User: What chemical problem does this site pose for a binder? The target is a bacterial Bacteriophage T5 Orf172 DNA-binding domain-containing protein, and the binder is an 87-residue minibinder.

Target: MRMRFRTCYLYVLPLAYEDILKLGISHDPLARAQAFSRRYYEFFDLSRSLLVEFDSRREAQARETELHRKLRDWNAVQPITVPGVAEGKTEWYRGAYAALLADISDDAASGYTVHAPALGWW

Starting binder: SELIEAMIEIQSFALKNSGNIKLEPFAKFLEELIEKFKGEEELVRKIRELYERVKELMKKGLSPEEAKNEAYKIINELERFIKRLMQ

Backbone model:
């Protein structure tokens, strides 16, 4: 019997109204976005959202950790407009989209499935 | 608290100027923060440090995109500093 792989996504969710984004991982990016807002399609700019598919949470976590290190200088405090119950309060990055898009484009060149932009995925 | 108020001021500035932060208006904003929060000695000391960085950046002839990115890094650094003071 073949082992089933459960896709884990690295996600990039820019806010619709300012130059700040959330970076994280999830097996279910839609549920994750909904945890921030029931109207996630208005809260985030999904036309600029990014998703990278990994075969496991371990791989996604390793990539996320690397990106957090690379993006250290862009790390911002969670926007006051974000509900206080949302998880991932330290994983916000201001002004980082172009750098992050360039880095994630390398994942596509390495053979990962990349949705850039991920608008149609939601 | 005054620290929460400073955070709100900083995030409001970043929101209002999203994608279009220019160094001279940003330096002026930092000057205004120093005066508004002058009773917060550690905060003001940090903002003065960051203000001097902005003044030096203004001398470098940065492109608009470069200036925006440097301003964002300074905003992010200030936000993190304030959060540490609140702990």
């Amino acid at each position: 019997m073949r082992m089933r792989f459960r896709t884990c996504y690295l996600y990039v969710l820019p806010l619709a109204y300012e130059d700040i984004l959330k970076l994280g991982i999830s097996h279910d990016p839609l549920a994750r976005a909904q945890a921030f807002s029931r109207r996630y399609y208005e809260f985030f700019d999904l036309s600029r959202s990014l998703l990278v598919e990994f075969d496991s949470r371990r791989e996604a976590q390793a990539r996320e950790t690397e990106l957090h290190r690379k993006l250290r200088d862009w790390n911002a405090v969670q926007p006051i407009t974000v509900p206080g119950v949302a998880e991932g309060k330290t994983e916000w990055y201001r002004g980082a989209y172009a750098a992050l898009l360039a880095d994630i484009s390398d994942d596509a060149a390495s053979g990962y499935t990349v949705h850039a932009p991920a608008l149609g995925w939601w | 608290s005054e620290l929460i108020e400073a955070m709100i001021e900083i995030q409001s500035f970043a929101l209002k100027n999203s994608g279009n932060i220019k160094l001279e208006p940003f330096a002026k904003f930092l000057e205004e923060l120093i005066e508004k929060f002058k009773g917060e000695e550690e905060l003001v000391r940090k903002i003065r440090e960051l203000y001097e960085r902005v003044k030096e950046l203004m001398k470098k002839g940065l492109s608009p995109e470069e200036a925006k990115n440097e301003a964002y890094k300074i905003i992010n650094e200030l936000e993190r500093f304030i959060k540490r003071l609140m702990q």

Reply: The site is mostly loop, mixing exposed backbone with charged side chains (the target's E18, D19 and R94) and hydrophobic ones (its V77 and I80). A binder must cover the greasy parts while replacing the hydrogen bonds that the polar groups make with water. This one approaches with helix 1, the following loop and helix 4. All structures and binding effects here are computed, not measured.

User: What does the binder mutation Y72→F do in helix 4?

Reply: The modelled interaction gets much weaker, with no reliable pose. Y72 lies against the target's D19, R94 and G95 and hydrogen-bonds to D19. Phenylalanine keeps the ring but lacks the hydroxyl, so that bond probably matters.

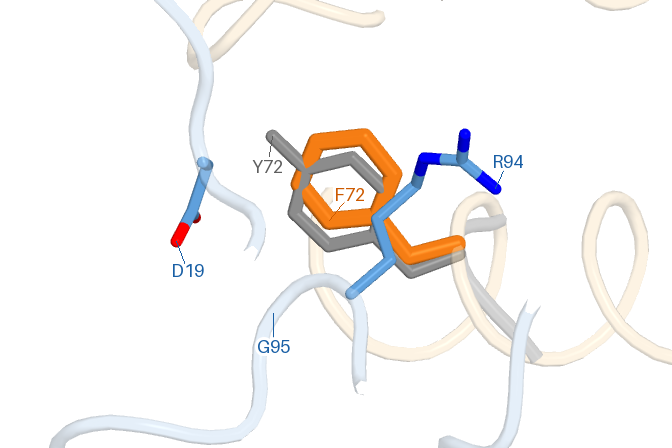
Y72→F beside the target's D19, R94 and G95, with the old side chain gray, the new one orange and target residues blue. The close-ups each come from a single predicted structure, whose polar contacts are dashed; some don't hold up in repeat predictions, and the text doesn't count them.

User: What about M7→V/G19→R/I75→Q?

Reply: The predicted effect is strongly negative, and the binder cannot be placed confidently. Originally M7 rests on the target's V77, loop residue G19 grazes its D19, and I75 leans on its R94. The variant shortens one hydrophobic side chain, makes another polar and replaces a flexible glycine; any could be responsible.

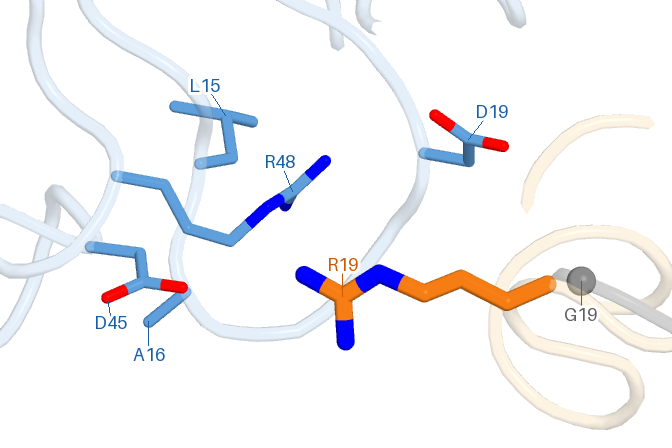
G19→R with the target's L15, A16, D19, D45 and R48.

User: And M7→K/L15→R/I21→M?

Reply: The modelled interaction weakens sharply, leaving no dependable pose. M7 and L15 of helix 1 cover the target's V77 and E18 respectively, while I21 makes no steady contact. A charge beside V77 may be costly, but no mutation is isolated here.

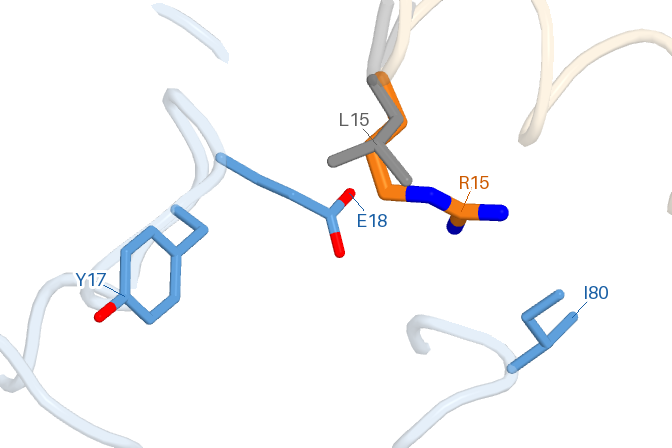
The binder's L15→R with the target's Y17, E18 and I80.

User: How does E79→L, in helix 4, fare?

Reply: It has a large negative predicted effect, and no trustworthy pose emerges. E79 forms a salt bridge with the target's R94, hydrogen-bonds to its V77 backbone and packs against V77. Leucine could supply only the packing.

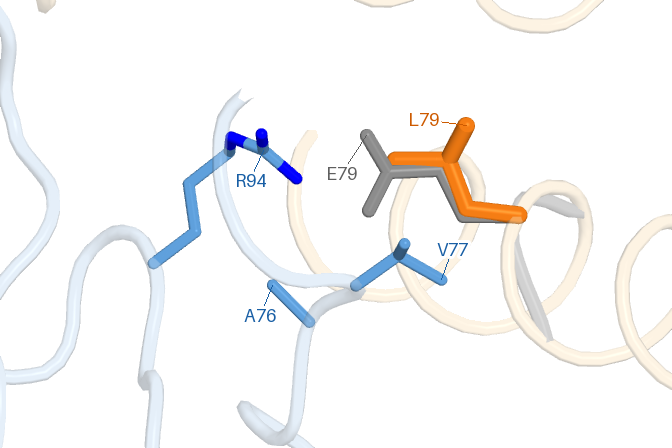
E79→L laid onto the earlier design's pose, with the target's A76, V77 and R94.

User: What happens with I8→V in helix 1?

Reply: The modelled interaction gets stronger, making this the running best. I8 has no steady contact, whereas V8 touches the target's I80. Perhaps the smaller side chain lets the helix settle against that hydrophobic spot.

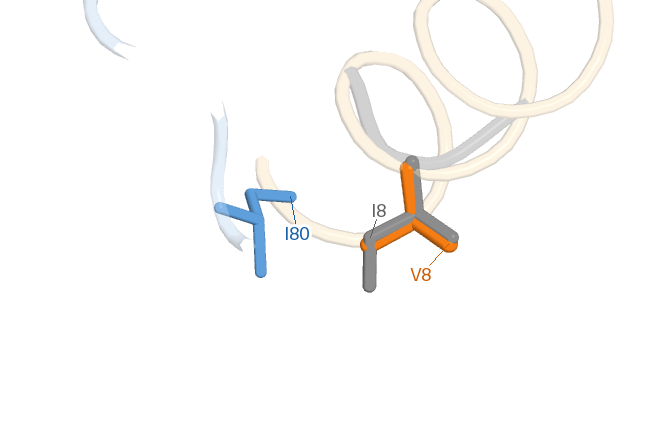
I8→V beside the target's I80.

User: With V8 kept, what does S18→M do in the loop?

Reply: The predicted effect is negative. S18 touches the target's E18 and hydrogen-bonds to its D19 backbone. Methionine spreads over Y17, E18 and D19 but loses that bond, while the binder's L15 leaves the target's Y17 and I75 leaves R94. Broader packing apparently cannot compensate.

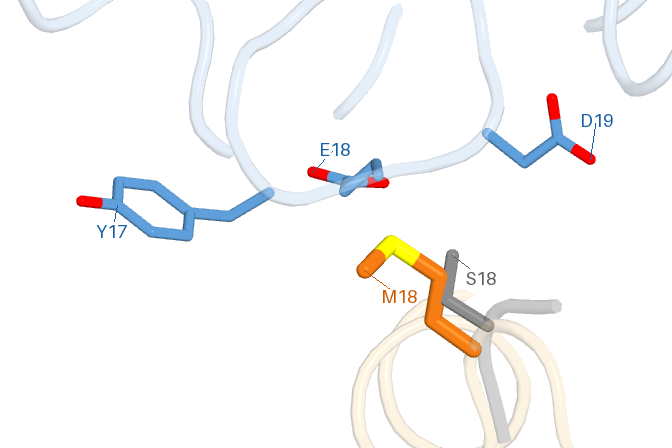
S18→M with the target's Y17, E18 and D19.

User: What about K68→G/N69→R/E79→V, all in helix 4?

Reply: The modelled interaction is far weaker, without a credible pose. K68 and N69 only brush the target's D19 and G95, respectively. Valine cannot make E79's polar contacts, a likely cause given the leucine variant, though glycine may also loosen the helix.

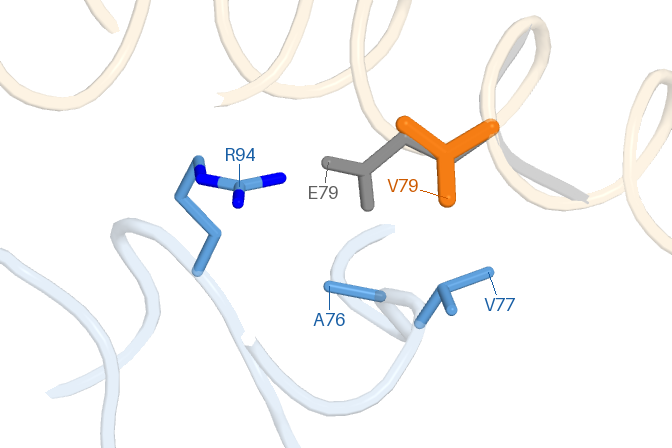
E79→V laid onto the earlier design's pose, with the target's A76, V77 and R94.

User: And K83→F, further along that helix?

Reply: Its predicted effect is positive, and it becomes the running best. K83 touches the target's V77; phenylalanine covers both V77 and T90. The binder's Q11 gains a hydrogen bond to the V77 backbone, although I75 loses contact with R94. An uncharged ring plausibly suits these methyl-bearing neighbours better.

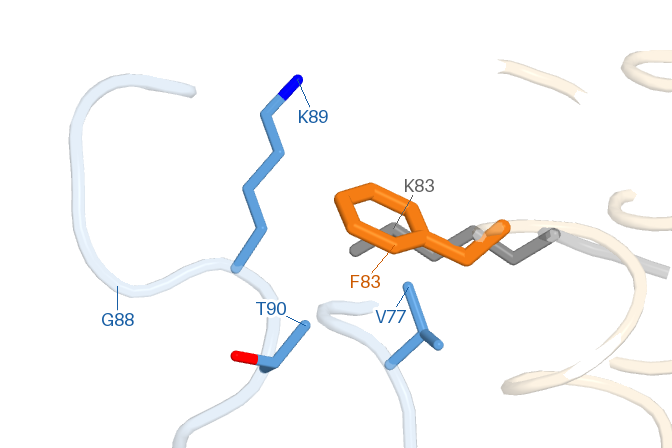
K83→F with the target's V77, G88, K89 and T90.

User: On top of V8 and F83, what does I4→F/L15→K/K73→I do?

Reply: The modelled interaction strengthens, so all three join the running best. In helix 1, F4 reaches the target's I80, where I4 has no steady contact. K15 keeps leucine's contact with the target's E18 but not Y17. In helix 4, I73 touches the target's D73, as lysine does. The binder's Y72 regains its starting hydrogen bond to D19, and N76 adds one to the D73 backbone. Covering I80 and placing positive charge near E18 could both help, but the credit cannot be divided.

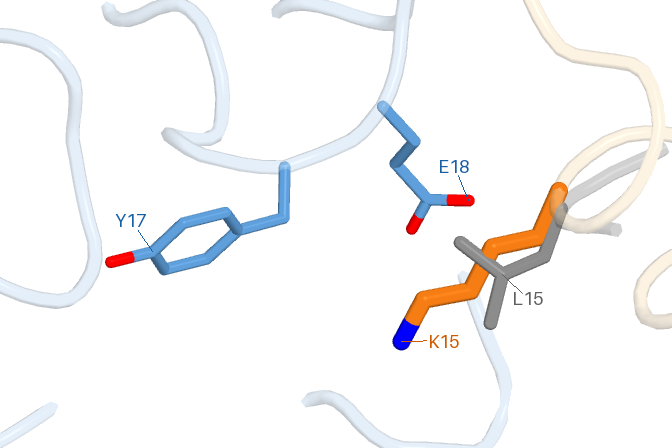
The binder's L15→K with the target's Y17 and E18.

User: What does E79→Q do to that design?

Reply: The predicted effect is heavily negative, and the pose becomes uncertain. Glutamine has glutamate's shape and can hydrogen-bond, but cannot form a salt bridge with the target's R94. This points to the charge itself.

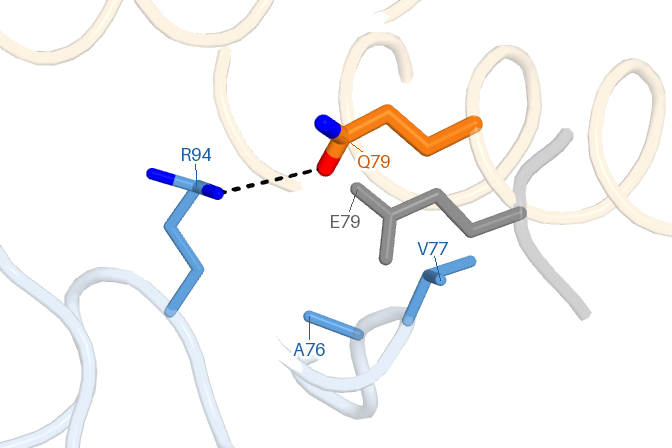
E79→Q with the target's A76, V77 and R94.

User: How about E52→K in helix 3?

Reply: The modelled interaction is essentially unchanged, so E52 stays. Neither side chain steadily touches the target, which probably explains why reversing the charge matters so little.

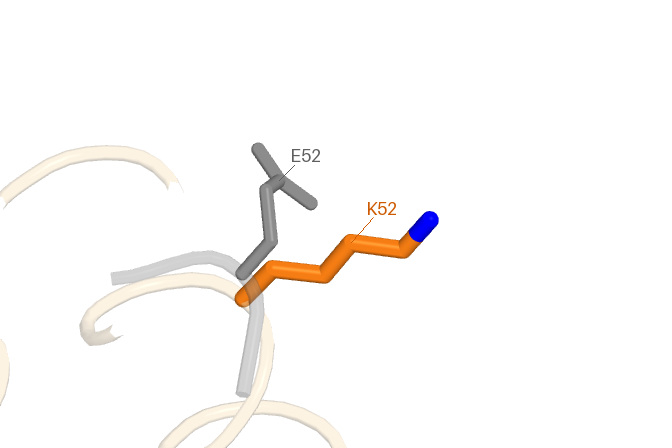
E52→K, with no target residue close enough to draw.

User: And I10→V in helix 1?

Reply: The predicted effect is neutral, and I10 is retained. The substitution is the same as at position 8, but here neither residue makes steady contact with the target.

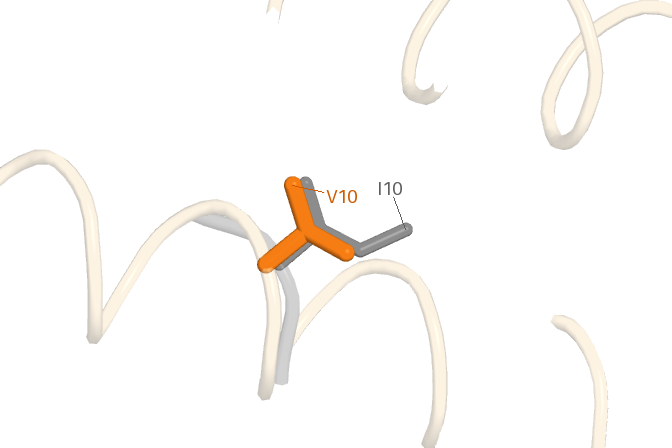
I10→V, with no target residue nearby to draw.

User: What does S18→R do?

Reply: It makes the modelled interaction weaker. Arginine trades serine's bond to the target's D19 backbone for one to the A16 backbone, and packs against Y17 and E18. Meanwhile the binder's Q11 loses contact with P79, F83 with T90, and R80 its bond to the target's R72 backbone. As with methionine, a long side chain seems to disturb the wider fit, even with acidic neighbours.

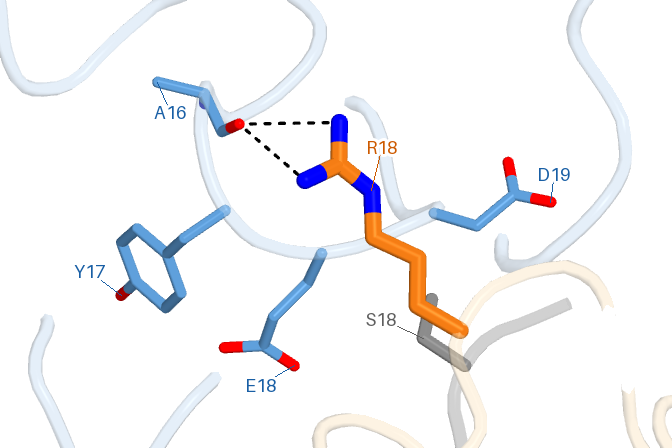
S18→R with the target's A16, Y17, E18 and D19.

User: And E79→S?

Reply: The modelled interaction gets much weaker. Serine still touches the target's V77 but loses the backbone bond and the R94 salt bridge. The binder's F4 also leaves I80, and Q11 and N76 lose their bonds to the V77 and D73 backbones. The carboxylate, absent from every replacement tried, appears to steady the whole interface.

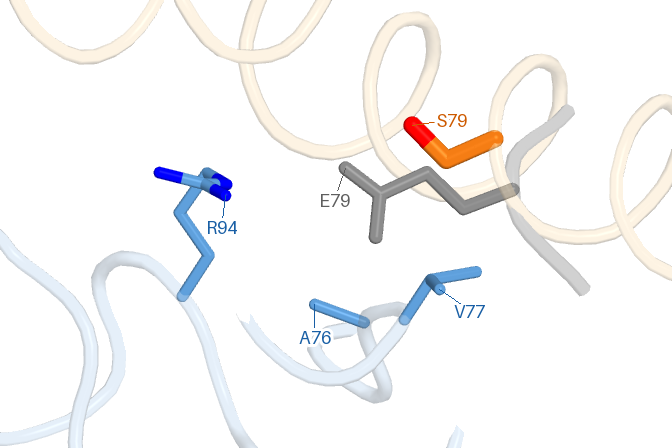
E79→S with the target's A76, V77 and R94.

User: What about K16→A in helix 1?

Reply: There is no appreciable predicted effect, so K16 remains. Neither lysine nor alanine steadily contacts the target here.

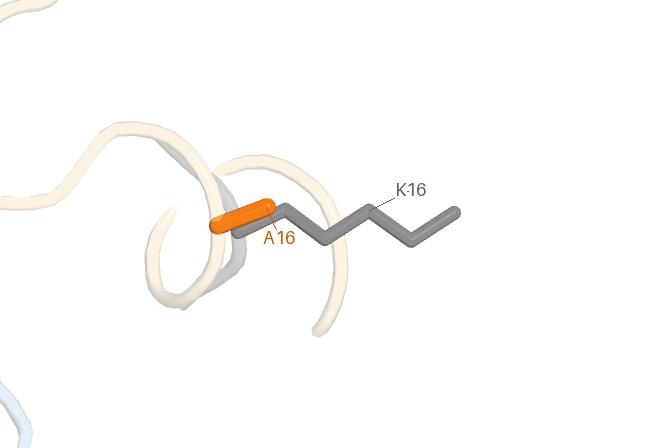
K16→A, with no target residue within drawing range.

User: And its neighbour, K15→R?

Reply: The modelled interaction holds about level, and K15 is kept. Both positive side chains lie against the target's E18. This suggests R15 alone does not explain the outcome of M7→K/L15→R/I21→M, although the surrounding sequence differs.

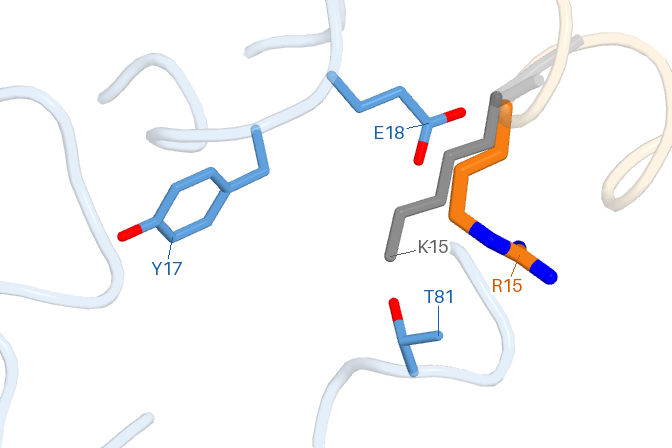
K15→R with the target's Y17, E18 and T81.

User: Which design is best overall?

Reply: The one carrying I4→F/I8→V/L15→K/K73→I/K83→F. Its modelled interaction is far stronger than the starting design's, and its interface is confidently predicted.

Final binder: SELFEAMVEIQSFAKKNSGNIKLEPFAKFLEELIEKFKGEEELVRKIRELYERVKELMKKGLSPEEAKNEAYIIINELERFIFRLMQ

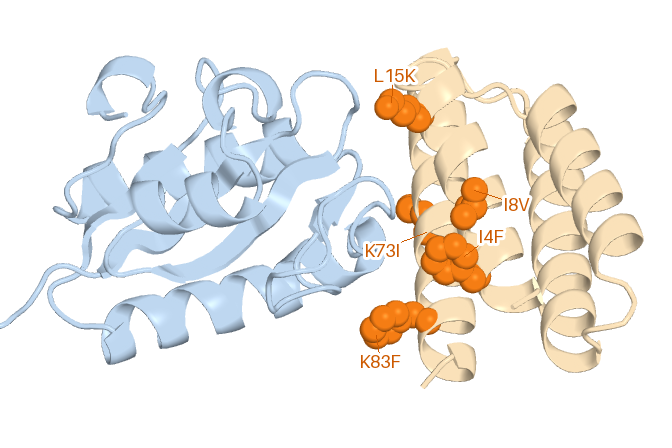
The final complex, with the target pale blue, the binder pale orange and side chains that differ from the start as orange spheres.

User: So what does this target want from a binder?

Reply: The predictions favor a polar core edged with hydrophobic contacts. The core needs glutamate at binder position 79, pairing with the target's R94, and tyrosine at 72, bonding to its D19. A small serine at 18 suits the D19 backbone. The binder's Q11, N76 and R80 bond to backbone along the target's R72 to I80 stretch, though their importance is untested.

Around that core, the predictions favor valine at 8 against the target's I80 and phenylalanine at 83 over its V77 and T90. The binder's F4 and M7 extend this cover, but neither is changed alone. Lysine and arginine serve about equally at 15, and the mutations tried at 10, 16 and 52 matter little. Avoid removing the charge at 79, dropping the hydroxyl at 72 or placing a long side chain at 18.